Edits to an antibody Fv modelled against a Bacteroidota HMA domain-containing protein

The target is an HMA domain-containing protein from Bacteroidota: MVEVFKTNVHHPGQAHMLLNQIHRLFKNYKANFDLDDCDKILRVKCDSGYIQPAALINLLQDFGFKAEVLPDD

The starting Fv, numbered sequentially along each chain, is: VH: QVQLVQSGAEVKKPGASVKVSCKASGYTFNIYIAHWVRQAPGQGLEWMGEILVSSGVINYNEKFKSRVTMTRDTSTSTVYMELSSLRSEDTAVYYCARVNTDGFMDLWGQGTTVTVSS VL: DIQMTQSPSSLSASVGDRVTITCRASQGVDIFLAWYQQKPGKAPKLLIYSASTLQTGVPSRFSGSGSGTDFTFTISSLQPEDIATYYCQQLASREATFGQGTKLEIK

Predicted complex (target, then binder):
């Protein structure tokens, strides 16, 4: 399953830190940022199950960032 | 002026439980992410777990997972750590810490001494 | 989990000396490593985070370097107030493990 988010993450260092947190806290998730996209895209993949978008949105909020789910890519 | 203030020292018998509180004080301040770390006498630092208040993620050190419970009260800017089935080796100073925007523990409470003795 | 090994376990140095402490991770931790100072009877204090970033208010004589598995913490000119135990910590894996600590004393 893949979920795609629009974010307000602008800096590669912030993206790097957030990927670390996602990977350490959500063991089965694989994430990447596309900061060249105007929407500052976060992509999250889970091969073994379900993604919970609210948990990821709230995780970014814990670090001072905003995210919202984008409709089906 | 922002501080993390922990509850006072505790003396417990083996088999009991202890609940330590950690409250943010000073300006309007919420603990978004808190860690718990303990230190036995003469020993190093041992990470016990973390609680992410917004996401509701709680991540325990596997060593303690069966005996530790971390909770929060957002209305009072307080986080709690409860350790059950206490043993003498649980004698330690217990610290709470919050993280900076990069996820590293930049503000620590004063510590809570827990003594477990017969 | 990832084990962190500090070296040396203890050392003595004179005021003005350059002091170096190393930390080795059993698996790669990227830059997600911090250094803490702990004085007797006090809570730890964050000195360096993200391997090399100096925490606000920390004197410039403290520095950190490294990435992956091998990390170095340096005090360029030791001061009397630097008597403490120093810890590294990784925050790259699920369990955020500390090194065993390095006790620093002044001769």
């Amino acid at each position: 399953m893949v979920e795609v988010f629009k974010t307000n993450v602008h800096h590669p260092g912030q993206a790097h830190m957030l990927l670390n947190q996602i990977h350490r806290l959500f063991k089965n998730y694989k994430a990447n940022f596309d900061l060249d996209d105007c929407d500052k895209i976060l992509r999250v993949k889970c091969d073994s199950g379900y993604i919970q978008p609210a948990a990821l949105i709230n995780l970014l909020q814990d670090f001072g960032f905003k995210a919202e789910v984008l409709p089906d890519d | 002026q922002v501080q993390l203030v922990q509850s006072g020292a505790e003396v417990k018998k083996p088999g009991a439980s202890v609940k330590v509180s950690c409250k943010a004080s000073g300006y309007t301040f919420n603990i978004y992410i808190a860690h718990w770390v303990r230190q036995a006498p003469g020993q190093g630092l041992e990470w016990m777990g973390e609680i992410l208040v917004s996401s509701g993620v709680i991540n325990y050190n596997e060593k303690f997972k069966s005996r530790v419970t971390m909770t929060r009260d957002t209305s009072t800017s307080t986080v709690y750590m409860e350790l059950s089935s206490l043993r003498s080796e649980d004698t330690a100073v217990y610290y709470c810490a919050r993280v900076n925007t990069d996820g590293f523990m930049d503000l620590w409470g004063q510590g809570t001494t827990v003594t477990v003795s017969s | 989990d990832i084990q962190m090994t500090q070296s040396p376990s203890s050392l003595s140095a004179s005021v003005g000396d350059r002091v170096t402490i190393t930390c080795r991770a059993s698996q790669g931790v990227d830059i997600f490593l911090a250094w803490y100072q702990q004085k007797p009877g006090k809570a730890p204090k964050l000195l360096i985070y993200s391997a090399s970033t100096l925490q606000t208010g920390v004197p410039s004589r403290f520095s950190g370097s490294g990435s992956g598995t091998d990390f170095t913490f340096t005090i360029s000119s030791l001061q009397p107030e630097d008597i403490a135990t120093y810890y590294c910590q990784q925050l790259a894996s699920r369990e955020a493990t500390f090194g065993q600590g390095t006790k620093l004393e002044i001769k």

All structures and effects on binding described here are computed predictions, and none has been measured.

Round 1 applies heavy p.Asn30Thr/p.Tyr32Gly/p.Ile33Val in CDR-H1, giving a better predicted binder that becomes the working design. Heavy Val33 keeps isoleucine's contact with target Phe63 but leaves Asp62, while heavy position 32 still only grazes the target and position 30 stays clear. Heavy Glu50 and Leu52 gain packing on target Leu25 and Leu59, respectively. Smaller side chains may let the neighbouring loop settle onto this hydrophobic patch, though no edit can be credited alone.

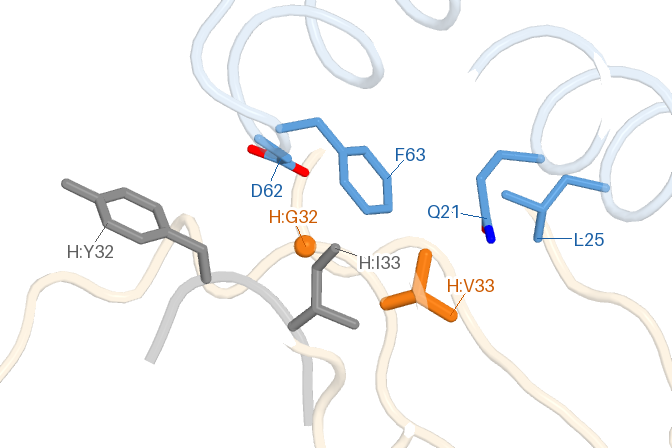
Heavy p.Tyr32Gly/p.Ile33Val beside target Leu25, Asp62 and Phe63, with old side chains gray, new ones orange and target residues blue. Each close-up shows one of several predicted models, with close polar atoms joined by dashes; some don't hold up in repeat predictions, and the text doesn't count them.

Round 2 combines heavy p.Asn59Asp with light p.Phe32Ser/p.Ala92Ser and is expected to reduce affinity sharply. Light Phe32, in CDR-L1, covers target His16, Met17 and Asn20, a helical surface that serine hardly reaches. Heavy Asp59 trades a backbone hydrogen bond to target Arg24 for a salt bridge, and light Ser92 bonds to target Asn20, but these polar gains apparently cannot replace the ring. The working design stands.

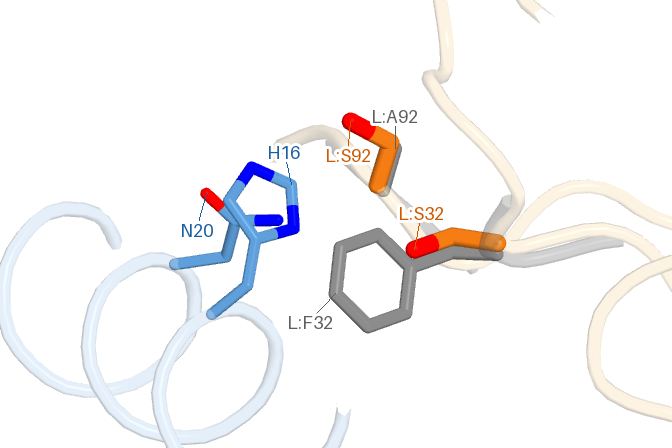
Light p.Phe32Ser/p.Ala92Ser near target His16 and Asn20, with the old binder overlaid on the new pose.

For round 3, heavy p.Leu52Thr/p.Ser54Tyr/p.Thr101Phe, the predicted effect is strongly negative. In CDR-H2, heavy position 52 exchanges hydrophobic target Leu59 for charged Asp62, probably a poorer packing partner. The new aromatic rings do find contacts, heavy Tyr54 along target Asn58, Gln61 and Asp62 and heavy Phe101 at target Gly64. However, heavy Asn59 and light Arg94 both lose their hydrogen bonds to the target Arg24 backbone. The edits are dropped.

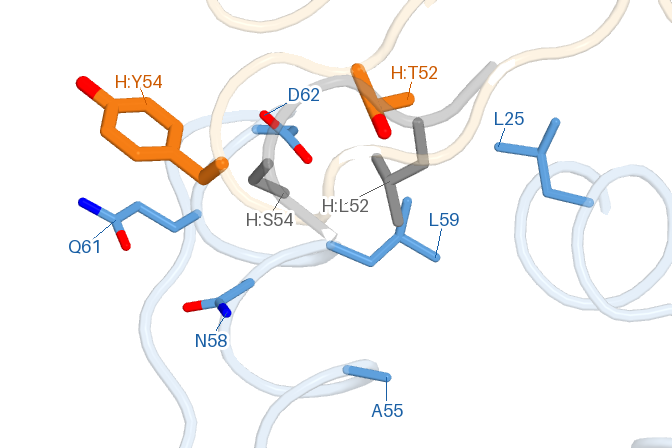
Heavy p.Leu52Thr/p.Ser54Tyr with target Leu25, Asn58, Leu59, Gln61 and Asp62.

Round 4 pairs heavy p.Asn100Leu/p.Gly103His with light p.Arg94Ser, yielding a much poorer predicted binder that is set aside. Light Arg94, in CDR-L3, lies against target Arg24 and Lys27 and hydrogen-bonds to the backbone of the former; serine seems too short for either job. In CDR-H3, heavy His103 reaches target Met17 and Phe63, but heavy Val99 loses Phe63 and heavy Leu100 finds no lasting partner.

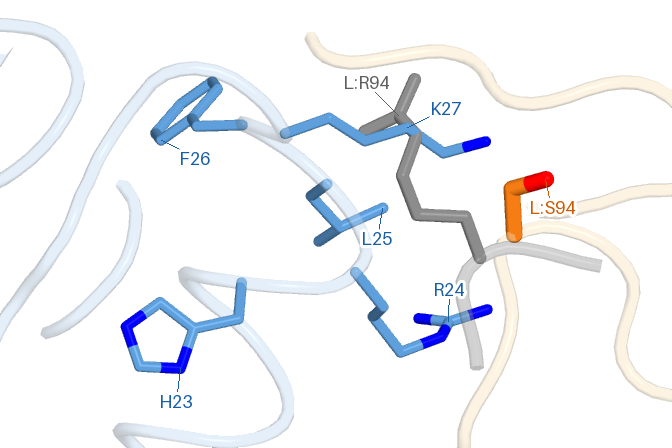
Light p.Arg94Ser beside target residues His23 to Lys27.

In round 5, heavy p.Ser54Pro/p.Val57Pro/p.Asn59Leu is predicted to be very harmful and is not kept. Both prolines preserve the earlier packing, but heavy position 54 loses its hydrogen bond to target Asp62. Heavy Leu59 rests on target Leu25 and has no amide with which to bond to the Arg24 backbone. Two prolines may also strain CDR-H2.

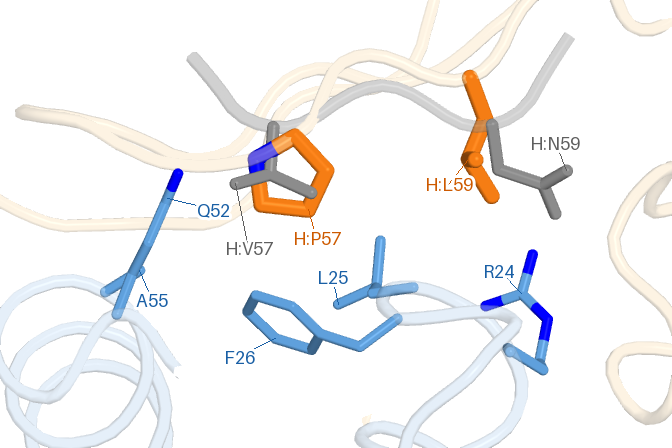
Heavy p.Val57Pro/p.Asn59Leu with target Arg24, Leu25 and Phe26.

Round 6 brings heavy p.Val57Gly and light p.Asp30Asn/p.Phe32Tyr, with a large predicted loss of affinity. Glycine removes the side chain that heavy Val57 sets against target Leu25 and Phe26. Light Asn30 lacks aspartate's hydrogen bond to target His16, and light Tyr32, although bonded to the His16 backbone, gives up packing on target Met17 and Asn20. Both ends of the interface thus appear to loosen, and the variant is discarded.

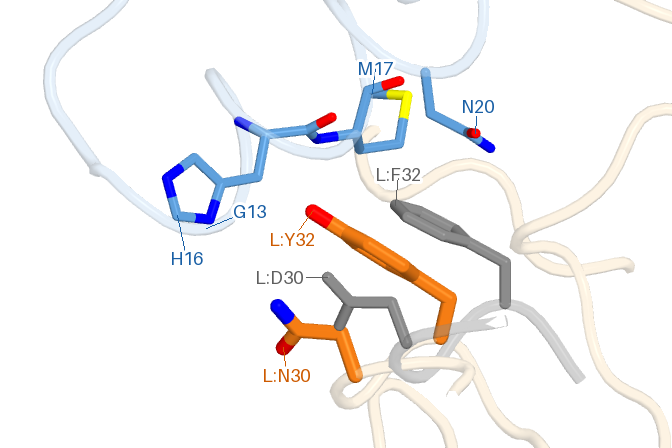
Light p.Asp30Asn/p.Phe32Tyr around target His16, Met17 and Asn20.

Round 7, heavy p.Val33Trp/p.His35Gly with light p.Arg94Tyr, produces a far poorer predicted binder and is abandoned. The complex cannot be modelled reliably, so its contacts offer no explanation. Tryptophan may be too bulky where heavy Val33 meets target Phe63, and tyrosine may not reproduce the reach of light Arg94 to the target backbone.

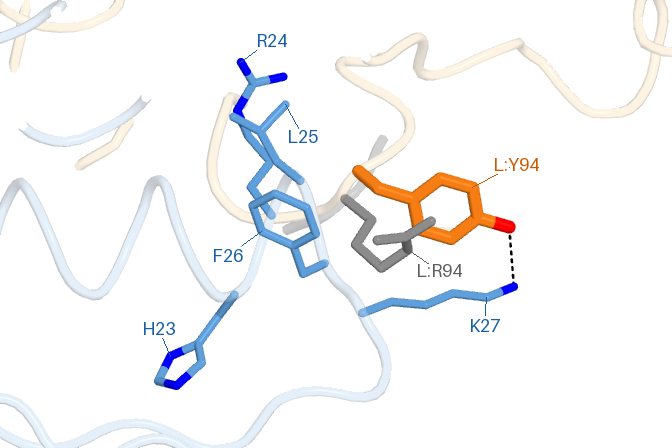
Light p.Arg94Tyr with target residues His23 to Lys27.

Round 8 introduces heavy p.Ser54Asp/p.Asp102Met and light p.Ala92Pro, and the predicted effect is severely negative. Here too the binding position is uncertain. Heavy Asp54 would put a negative charge beside target Asp62, previously serine's hydrogen-bond partner, and proline could distort CDR-L3, but both ideas are conjecture. The working design is retained.

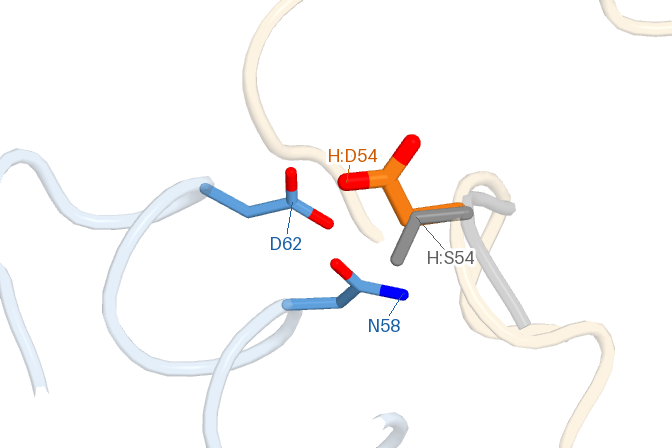
Heavy p.Ser54Asp near target Asn58 and Asp62, with the variant overlaid on the earlier pose.

In round 9, heavy p.Thr101Arg with light p.Ser93Trp/p.Ala96Trp is predicted to be harmless, leaving affinity about level. Heavy Arg101 bonds to the target Gly64 backbone and lies on Phe65. Light Trp96 packs against target Arg24, while light Trp93 keeps serine's main-chain bond to it. Losses may offset the gains, since heavy Asn59 and light Leu91 give up hydrogen bonds to target Arg24 and Asn20, respectively. The edits are not adopted.

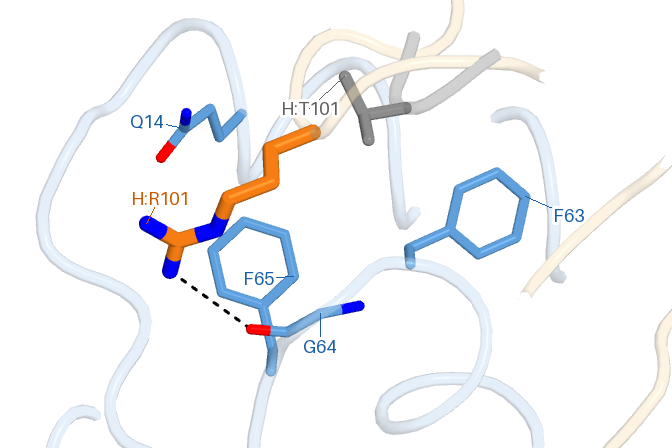
Heavy p.Thr101Arg with target Phe63, Gly64 and Phe65.

Round 10, light p.Ile31Asn/p.Leu91Ser/p.Ala96Ile, is expected to enhance affinity, and all three edits join the working design. Light Ile96 packs on target Arg24, which alanine only brushed, plausibly suiting the nonpolar stem of the arginine. Light Ser91 makes backbone hydrogen bonds to both target Asn20 and Arg24, where leucine reached only Asn20, and light Ala92 adds a bond to Asn20. Light Asn31 merely skims target His16. A closer fit of CDR-L3 to this helix seems to outweigh the lost bonds from light Ser93 to target Arg24 and from heavy Ser54 to target Asp62.

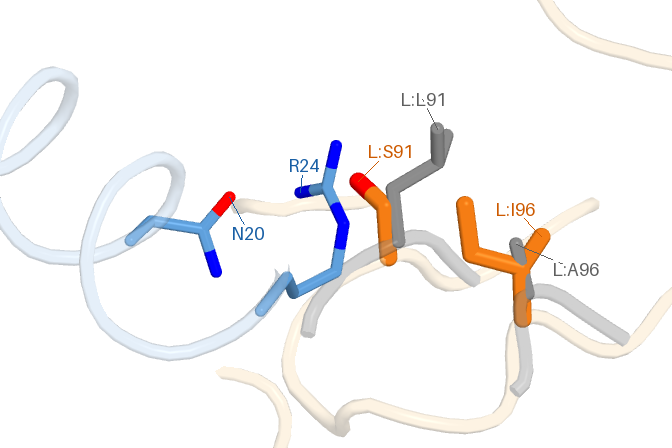
Light p.Leu91Ser/p.Ala96Ile with target Asn20 and Arg24.

Round 11 joins heavy p.Gly32His/p.Asn100Asp to light p.Phe32Gln, giving a poorer predicted binder that goes no further. Light Gln32 hydrogen-bonds to target Asn20 but no longer covers His16 or Met17, again suggesting that the phenyl ring is worth more than a polar bond. Heavy His32 gains target Asp62 and heavy Asp100 remains peripheral, while heavy Glu50 and Val57 lose target Leu25.

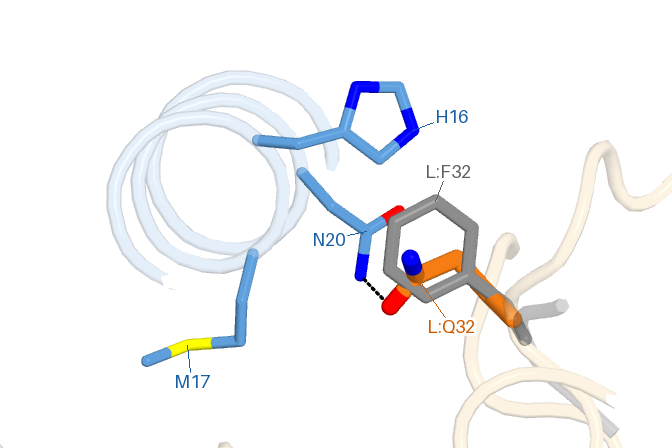
Light p.Phe32Gln with target His16, Met17 and Asn20.

For round 12, heavy p.Val33Thr/p.Ser54Gln/p.Val99Ile, the predicted effect is negative, so the working design holds. Heavy Thr33 and Ile99 both maintain the packing of the valines on target Phe63. Heavy Gln54 leaves target Asn58 and forms a backbone bond with Asp62, and heavy Glu50 and Val57 disengage from target Leu25. CDR-H2 may be trading hydrophobic contact for less useful polar contact.

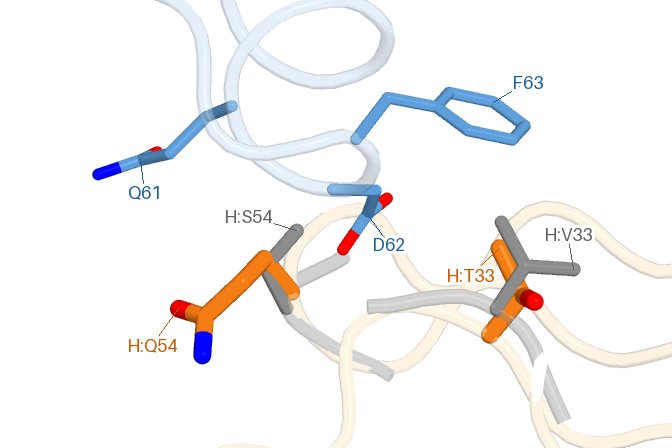
Heavy p.Val33Thr/p.Ser54Gln with target Gln61, Asp62 and Phe63, the old binder overlaid on the new pose.

Round 13 combines heavy p.Ser54Tyr/p.Asn59Trp with light p.Ser91Thr, is predicted to be highly harmful, and is dropped. The Fv shifts on the target. Heavy Trp59 forfeits asparagine's bond and packing at target Arg24, and light Thr91 keeps its bond to target Asn20 but not to Arg24. Heavy Tyr54 extends to target Gln61, which apparently does not repay the weakened hold on the arginine.

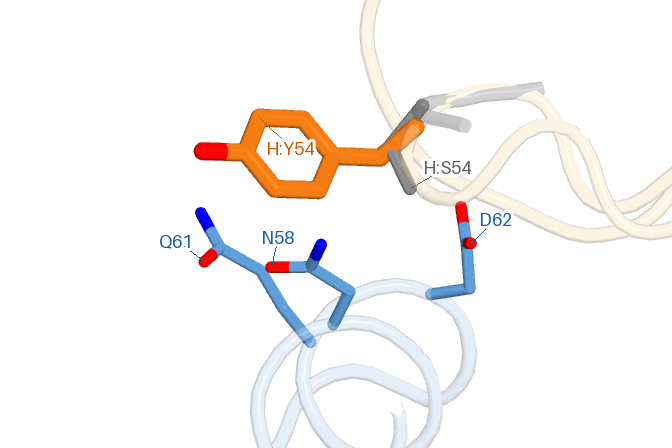
Heavy p.Ser54Tyr with target Asn58, Gln61 and Asp62, the old binder overlaid on the new pose.

In round 14, heavy p.Asp102Phe with light p.Asp30Tyr/p.Phe32Met is expected to reduce affinity greatly and is not carried forward. Light Tyr30 touches target His16 without the former hydrogen bond, and light Met32 loses target Asn20. Heavy Phe102 finds a new patch at target His11, Gly13 and Gln14, but the Fv moves and heavy Leu52 leaves target Leu25 and Leu59. The new patch seems a poor substitute.

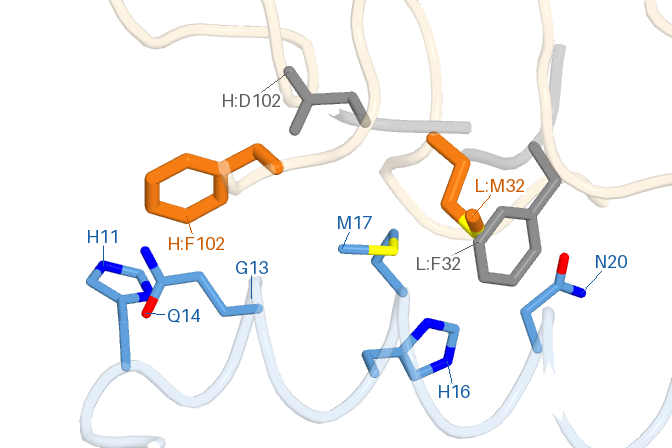
Heavy p.Asp102Phe and light p.Phe32Met with target His11, Gly13, Gln14, His16, Met17 and Asn20.

Round 15, heavy p.Leu52Phe/p.Asn100Ser/p.Gly103Asp, gives a much poorer predicted binder and is set aside. Heavy Phe52 adds target Asp62 and Phe63 to leucine's partners, heavy Asp103 hydrogen-bonds to target Asn20 and Gln21, and heavy Ser100 stays marginal. These richer contacts do not explain the result. Crowding or partial burial of the new charge is possible, and heavy Glu50, Ser54 and Ser55 all lose packing.

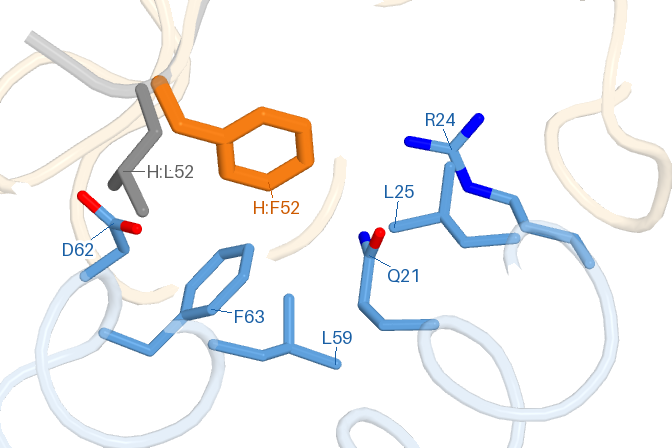
Heavy p.Leu52Phe with target Leu25, Leu59, Asp62 and Phe63, the old binder overlaid on the new pose.

Round 16 applies heavy p.Gly32Pro/p.Ser54Arg/p.Val57Ile, which is predicted to be harmful and is not kept. Heavy Pro32 meets target Asp62, and heavy Arg54 extends to target Gln61 without forming a salt bridge to Asp62. Heavy Ile57 retains target Phe26 but loses Leu25, and heavy Asn59 loses its bond to the target Arg24 backbone, suggesting that CDR-H2 sits less snugly.

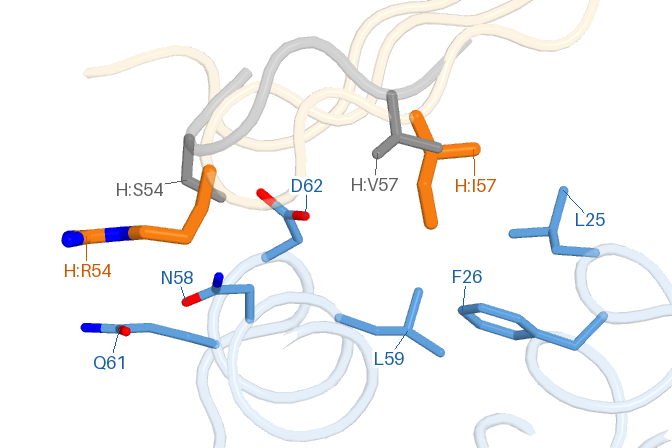
Heavy p.Ser54Arg/p.Val57Ile with target Leu25, Phe26, Asn58, Gln61 and Asp62, the old binder overlaid on the new pose.

The best design comes from round 10 and carries heavy p.Asn30Thr/p.Tyr32Gly/p.Ile33Val and light p.Ile31Asn/p.Leu91Ser/p.Ala96Ile. It is a far better predicted binder than the starting Fv, with a confidently modelled interface.

Its sequence is: VH: QVQLVQSGAEVKKPGASVKVSCKASGYTFTIGVAHWVRQAPGQGLEWMGEILVSSGVINYNEKFKSRVTMTRDTSTSTVYMELSSLRSEDTAVYYCARVNTDGFMDLWGQGTTVTVSS VL: DIQMTQSPSSLSASVGDRVTITCRASQGVDNFLAWYQQKPGKAPKLLIYSASTLQTGVPSRFSGSGSGTDFTFTISSLQPEDIATYYCQQSASREITFGQGTKLEIK

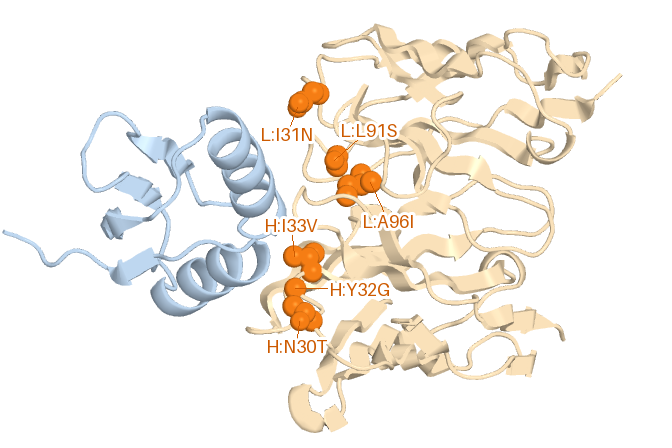
The final complex, with the target pale blue, the binder pale orange and side chains that differ from the start as orange spheres.

Because edits always came in groups, the preferences at individual positions remain inferences. The predictions favor a binder that surrounds target Arg24 with an acid at heavy 50, an amide at heavy 59, a long hydrogen-bond donor such as arginine at light 94 and a hydrophobic side chain at light 96. Small residues at light 91 and 92 accompany backbone bonding to target Asn20, and phenylalanine at light 32 and aspartate at light 30 suit the adjoining surface around target His16. The hydrophobic patch of target Leu25, Phe26, Leu59 and Phe63 is best met by modest aliphatic side chains: leucine at heavy 52 and valine at heavy 33, 57 and 99.

The predictions also favor keeping serine at heavy 54 and glycine at heavy 103, since every variant replacing either is a poorer predicted binder. They argue against aromatic bulk or proline in CDR-H2, and against seeking extra contact at target Gln61 and Asp62 at the expense of Arg24 and Leu25.